The target was a bacterial YjzC family protein: MPVFQKEKTMASKPVFRPGQEAPRSGQWEQIGPRGGRTGNERTVTRGEPLPPTPRPGMGYILVDPTKHGGRSK

The starting nanobody, numbered sequentially along its chain, was: QVQLVESGGGSVQAGGSLRLSCAASGNTSRINIVGWFRQAPGKEREGVAALDTILGDTYYADSVKGRFTVSLDNAKNTVYLQMNSLKPEDTALYYCAAVDNPDAEVSADPSAYDYWGQGTQVTVSA

In silico complex, binder last:
């Protein structure tokens, strides 16, 4: 049975914008307009709009997804 | 619901490179996991690589690790498979696939995937 091995760092994390519905629950970190990490995290539930940011051009990346009980086990 | 269309296949000599594309359309809001699979004649379909499109985590089979890279262009709803250092044993029909479950975890098992493209042929000659 073939299995996948996870790579640590291949693609830049996808960036989402304030007002977009969060596609997954978890800790979402605010990202500066040029992609800089801020360390400021917000807890957002799937389907909830990502909160407004302090400055225009900022976004969010998912840093700590909430584990879900829908796993195959 | 979701349509997946692969492109970028072709013939190349060993050591060459190709980039495959998987364009997604339709209701893609539930699609968090995209996988690449391949099937050579007389063999079972096998997992090659996968991407969690929200976290950006990438996954590879041992046989392609270090040679293949998966990436995402969110603006185009397109996932890419960059294939470098190609070998004759990479010859196969390549498929992209997606899971219709926003909470799905990555799997190399083809039975976990709900949507499939028609495939694009990659032929690597010695």
């Amino acid at each position: 049975m073939p299995v996948f091995q996870k790579e640590k760092t291949m693609a830049s994390k996808p960036v989402f914008r304030p007002g977009q519905e969060a596609p997954r629950s978890g800790q979402w970190e605010q990202i500066g307009p040029r992609g800089g990490r801020t360390g400021n995290e917000r807890t957002v539930t799937r389907g909830e709009p990502l909160p407004p940011t302090p400055r225009p051009g900022m976004g969010y990346i998912l840093v700590d997804p909430t584990k879900h009980g829908g796993r195959s086990k | 619901q979701v349509q997946l269309v692969e492109s970028g296949g072709g013939s190349v000599q060993a050591g060459g490179s190709l980039r495959l594309s998987c364009a997604a359309s339709g209701n893609t809001s539930r699609i968090n996991i995209v996988g690449w699979f391949r099937q050579a004649p007389g063999k079972e379909r096998e997992g090659v690589a996968a991407l969690d499109t929200i976290l950006g985590d990438t996954y590879y089979a041992d046989s392609v690790k270090g040679r293949f890279t998966v990436s995402l262009d969110n603006a185009k709803n397109t996932v890419y498979l960059q294939m470098n250092s190609l070998k004759p044993e990479d010859t196969a029909l390549y498929y992209c696939a997606a899971v219709d479950n926003p909470d799905a975890e990555v799997s190399a098992d083809p039975s976990a995937y709900d949507y499939w493209g028609q495939g694009t042929q990659v032929t690597v000659s010695a």

All structures and binding outcomes here were predicted by computer, not measured.

Changing the binder's aspartate 57 to tryptophan and tyrosine 113 to leucine was predicted to be very harmful. Asp57 in CDR2 had formed a salt bridge with target Lys6, while Tyr113 in CDR3 only grazed target Phe4. The variant could not be placed reliably, perhaps because tryptophan offered the lysine no opposite charge.

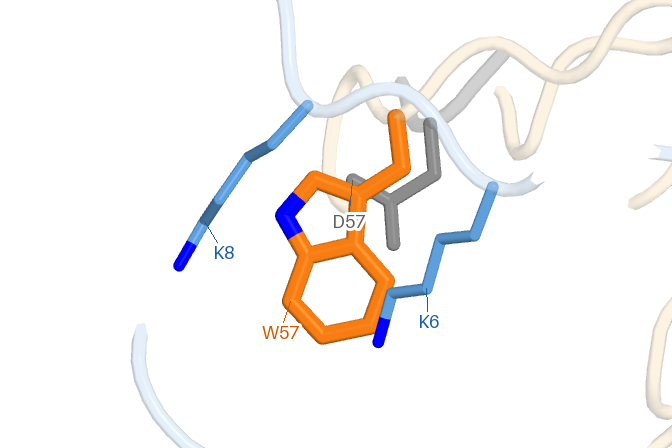
Aspartate 57 to tryptophan near target Lys6 and Lys8, with the old side chain gray, the new one orange and target residues blue. Only one of the repeated predictions is pictured each time, with dashes for its possible hydrogen bonds; some don't hold up in repeat predictions, and the text doesn't count them.

Glycine 56 to serine with alanine 108 to glutamine gave a predicted loss. Gly56 in CDR2 had brushed target Pro14, and Ala108 in CDR3 had rested against target Val3 and Phe4. A longer, polar side chain may have suited that nonpolar patch poorly, though no dependable complex emerged.

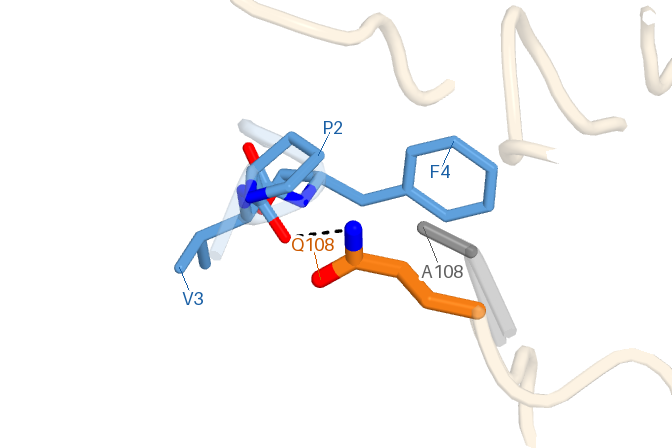
Alanine 108 to glutamine beside target Pro2, Val3 and Phe4.

Alanine 50 to isoleucine and tyrosine 59 to histidine were together predicted to be highly damaging. Both original CDR2 residues had touched target Phe4, with Tyr59 also meeting target Gln5 and Lys6. The binding mode became uncertain, possibly through crowding or poorer packing around the phenylalanine.

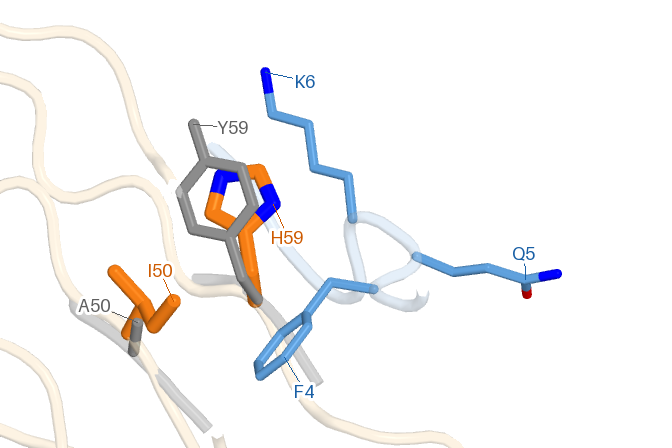
Tyrosine 59 to histidine and alanine 50 to isoleucine near target Phe4, Gln5 and Lys6.

Arginine 30 to isoleucine with aspartate 103 to lysine was predicted to be helpful and became the best design so far. Position 30 in CDR1 had no lasting contact before or after. In CDR3, Lys103 gave up the aspartate's salt bridge with target Arg46 and contact with target His68. Elsewhere, binder Lys65 left target Glu7, while binder Asn32 gained a hydrogen bond to target Arg24. These contacts did not readily explain the gain.

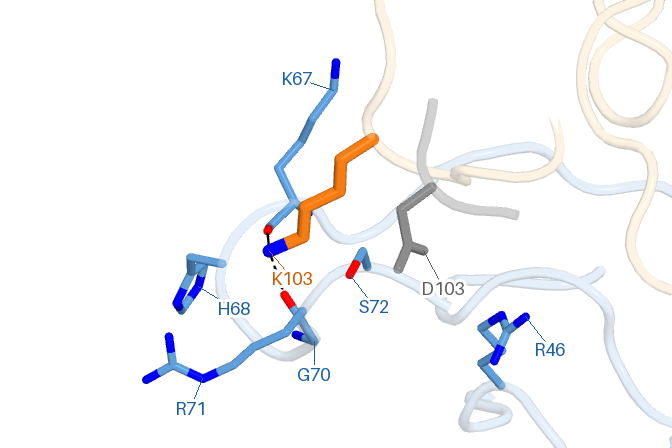
Aspartate 103 to lysine near target Arg46, His68 and Arg71.

Threonine 28 to isoleucine with lysine 103 back to aspartate was predicted to be harmless but brought no gain, and neither was kept. Position 28 in CDR1 stayed uninvolved. Asp103 touched target His68 again without recovering its salt bridge, suggesting that charge at 103 mattered little.

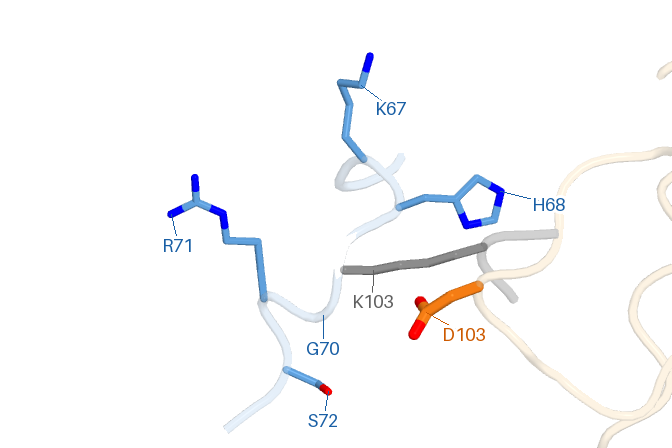
Lysine 103 to aspartate near target Lys67, His68 and Arg71.

Aspartate 52 to glutamine with tyrosine 59 to phenylalanine produced a large predicted loss. Asp52 in CDR2 had made a salt bridge with target Arg24, which neutral glutamine could not reproduce. Phenylalanine retained the ring of Tyr59 but not its hydroxyl. No reliable complex was found, and either substitution could have contributed.

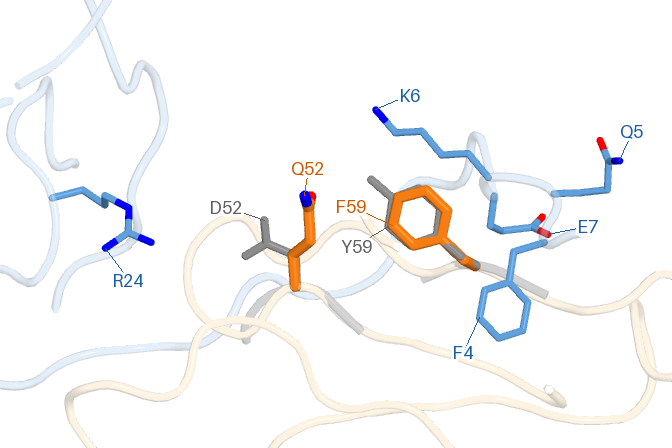
Tyrosine 59 to phenylalanine and aspartate 52 to glutamine with target Phe4, Lys6 and Arg24.

Asparagine 32 to glutamine and asparagine 101 to aspartate were jointly predicted to be advantageous, and both were carried forward. Gln32 in CDR1 kept the hydrogen bond to target Arg24 and added one to the backbone of target Pro23, plausibly through its longer reach. Position 101 in CDR3 made no consistent contact in either form, although an indirect contribution remained possible.

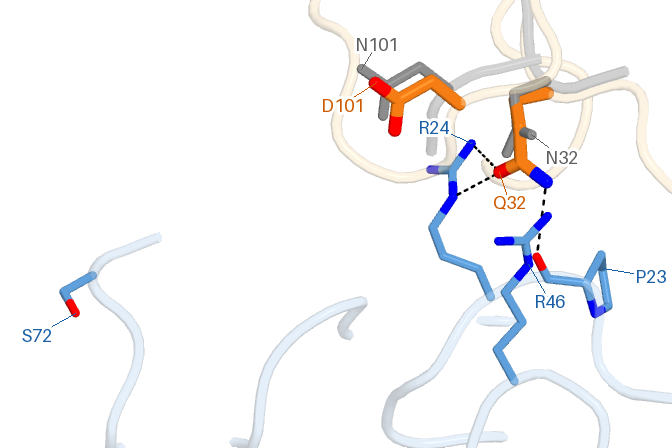
Asparagine 32 to glutamine and asparagine 101 to aspartate with target Pro23, Arg24 and Arg46.

Threonine 53 to isoleucine with threonine 58 to alanine was predicted to be tolerated, leaving the best design so far unchanged. In CDR2, position 53 still only skimmed target Pro14 and Phe16. Position 58 kept its hydrogen bond with target Glu7, which joined two backbones and so did not involve the threonine side chain.

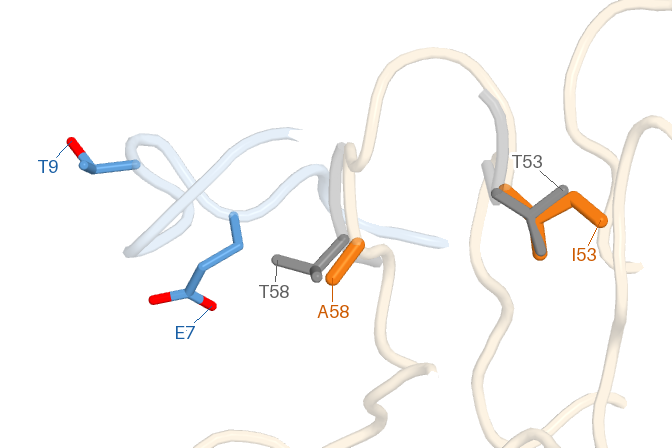
Threonine 58 to alanine and threonine 53 to isoleucine with target Glu7 and Thr9.

Glutamine 32 to tryptophan, paired with aspartate 52 to glutamine, was predicted to be severely damaging. Both original residues had engaged target Arg24, and Gln32 had also bonded to target Pro23. Removing both of these partners of the arginine may explain why no convincing complex formed.

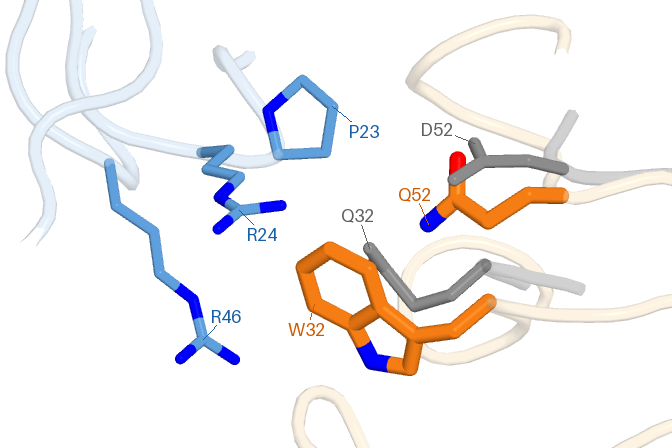
Glutamine 32 to tryptophan and aspartate 52 to glutamine with target Pro23, Arg24 and Arg46.

With glycine 56 to tyrosine and alanine 108 to tyrosine, the predicted loss was large. Bulky rings replaced tiny residues beside target Pro14 and target Val3 and Phe4, respectively. Crowding was a plausible cause, but the variant's placement was too uncertain to confirm it.

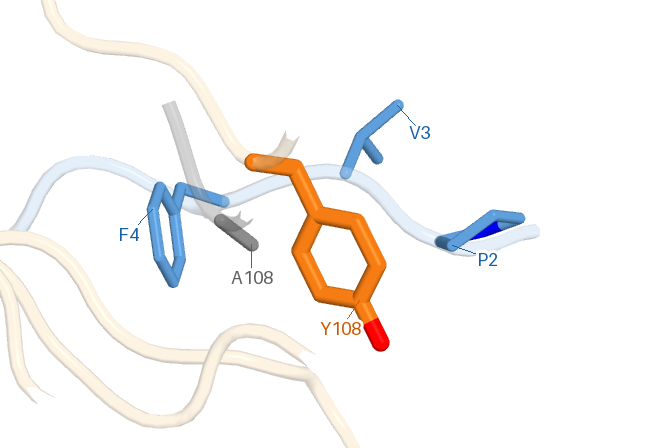
Alanine 108 to tyrosine beside target Pro2, Val3 and Phe4.

Isoleucine 54 to valine with aspartate 109 to methionine gave a predicted gain, and both joined the best design so far. The smaller Val54 in CDR2 lost target Phe16 but stayed against target Pro23, Arg24, Trp28 and Leu62. In CDR3, nonpolar Met109 reached target Pro2, where aspartate had made no stable contact.

Around them, binder Ser29 gained a hydrogen bond to target Glu21, the backbone of binder Ile30 bonded to target Arg46, and binder Asn74 met target Phe16. Binder Leu55 lost its backbone bond to target Lys13. The benefit may therefore have been spread across the interface.

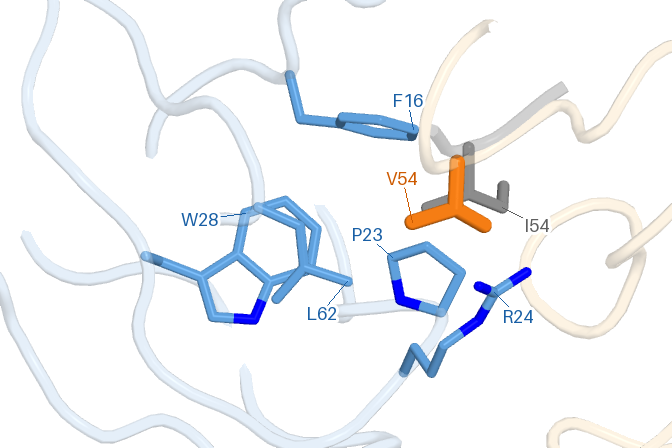
Isoleucine 54 to valine among target Phe16, Pro23, Arg24, Trp28 and Leu62.

Isoleucine 30 to serine with tyrosine 59 to isoleucine was predicted to be very harmful, and yielded no trustworthy complex. Ile30 had bonded to target Arg46 through its backbone, as serine could in principle. Suspicion thus fell more on removing the Tyr59 ring from target Phe4 and Lys6.

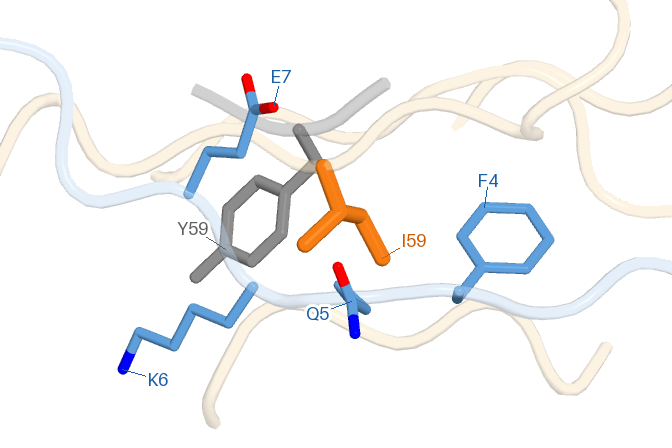
Tyrosine 59 to isoleucine beside target Phe4, Gln5, Lys6 and Glu7.

Proline 102 to serine and alanine 108 to leucine brought a steep predicted loss. Position 102 in CDR3 still touched target Arg46, while Leu108 kept target Val3 and Phe4 but lost Pro2. Binder Ser29 and Asn74 lost their contacts with target Glu21 and Phe16, hinting that even nonpolar bulk at 108 could disturb the wider fit.

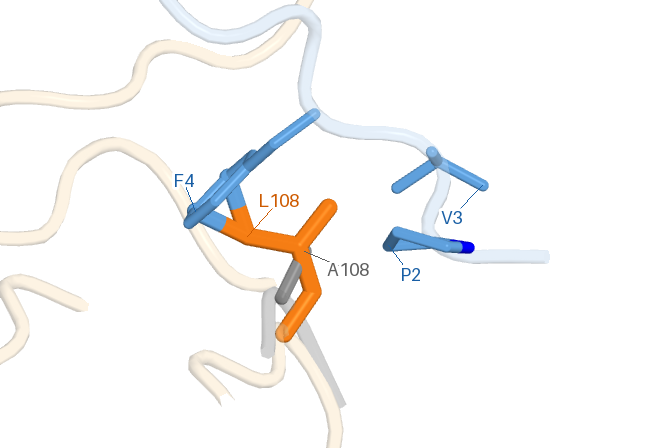
Alanine 108 to leucine beside target Pro2, Val3 and Phe4.

A variant combining aspartate 52 to serine and threonine 53 to lysine was predicted to be highly damaging. It removed the salt bridge to target Arg24 and added a positive charge next door, where Thr53 had grazed target Pro14 and Phe16. That probably suited the arginine poorly, though no binding mode was resolved.

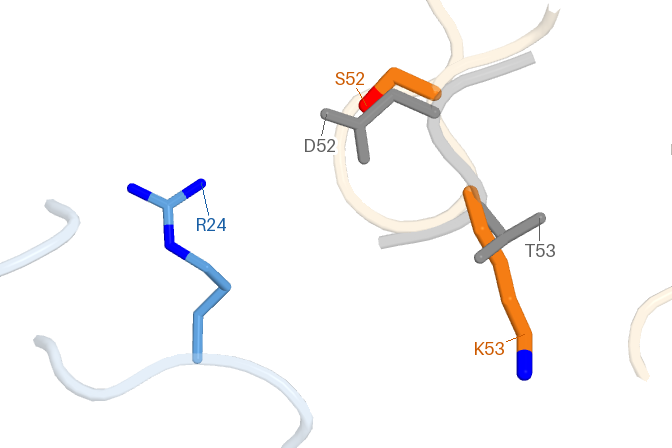
Threonine 53 to lysine and aspartate 52 to serine near target Arg24.

Aspartate 52 to tryptophan with leucine 55 to phenylalanine also gave a large predicted loss. Target Arg24 again lost its acidic partner, and a ring replaced the CDR2 leucine that had lain against target Leu62. Lost charge pairing or added bulk could explain the lack of a dependable complex.

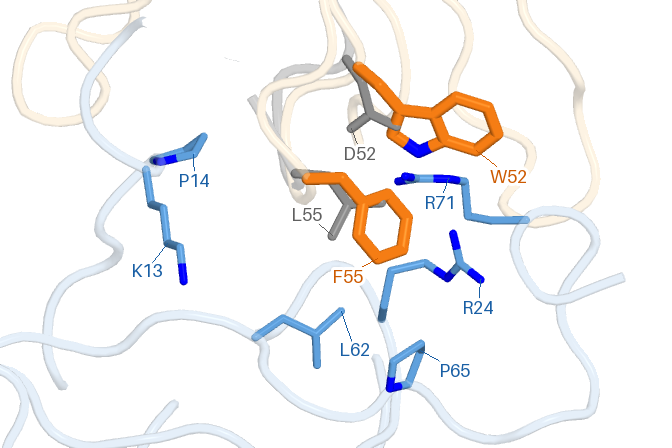
Leucine 55 to phenylalanine and aspartate 52 to tryptophan with target Lys13, Arg24 and Leu62.

Glutamine 32 to phenylalanine with valine 54 back to isoleucine was predicted to be strongly harmful. Ile54 regained target Phe16, while Phe32 lay against target Pro23 and Arg24 without glutamine's hydrogen bonds. The binder also lost hydrogen bonds to target Glu21 and Arg46, so extra packing apparently could not replace the polar network.

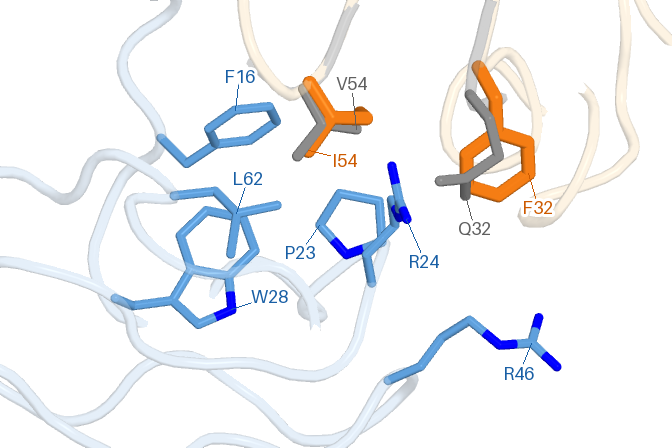
Valine 54 to isoleucine and glutamine 32 to phenylalanine with target Phe16, Pro23, Arg24 and Arg46.

For glutamine 32 to leucine with proline 102 to tyrosine, the predicted loss was again large. Leu32 merely touched target Pro23, and Tyr102 maintained contact with target Arg46. Binder Ser29 and Ile30 lost their hydrogen bonds too, consistent with glutamine's amide helping to hold CDR1 in place.

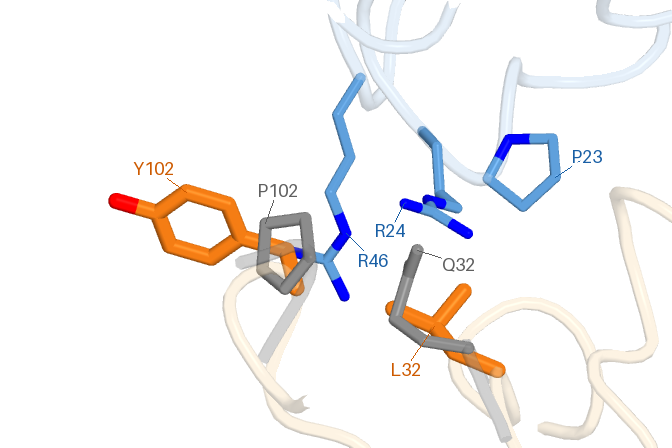
Glutamine 32 to leucine and proline 102 to tyrosine with target Pro23, Arg24 and Arg46.

Tyrosine 59 to asparagine with tyrosine 113 to serine was predicted to be severely damaging. Neither smaller residue held a contact, and the binder shifted, taking its Ala50 off target Phe4 and breaking the hydrogen bonds of its Ser29 and Ile30. This suggested that Tyr59 against target Phe4 and Lys6 had helped set the orientation.

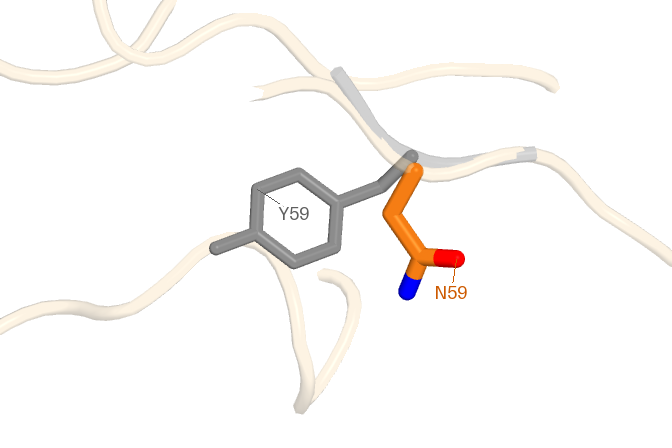
Tyrosine 59 to asparagine, with the old binder overlaid on the new pose and no target residue near enough to draw.

The best design overall, predicted to bind far better than the start, carried arginine 30 to isoleucine, asparagine 32 to glutamine, isoleucine 54 to valine, asparagine 101 to aspartate, aspartate 103 to lysine and aspartate 109 to methionine: QVQLVESGGGSVQAGGSLRLSCAASGNTSIIQIVGWFRQAPGKEREGVAALDTVLGDTYYADSVKGRFTVSLDNAKNTVYLQMNSLKPEDTALYYCAAVDDPKAEVSAMPSAYDYWGQGTQVTVSA

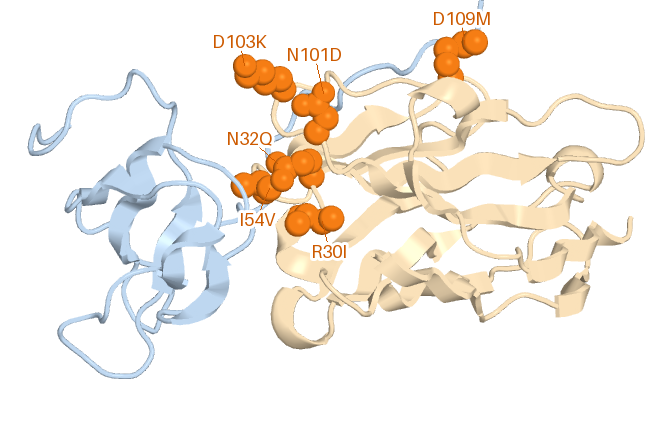
The final complex, with the target pale blue, the binder pale orange and side chains that differ from the start as orange spheres.

Because substitutions came in pairs, preferences at single positions remained inferences. Around target Pro23 and Arg24, the predictions favored a binder with acidic Asp52, hydrogen-bonding Gln32 and compact, nonpolar Val54. Along target Pro2 to Glu7, they favored small Ala50 and Ala108, aromatic Tyr59, nonpolar Met109 and acidic Asp57, supported by backbone hydrogen bonds from binder positions 58 and 60.

Binder positions 28, 53, 58 and 103 tolerated some variation. The predictions argued against removing the charge at 52 or 57, making 32 hydrophobic, replacing Tyr59, or enlarging the small residues at 50, 56 and 108.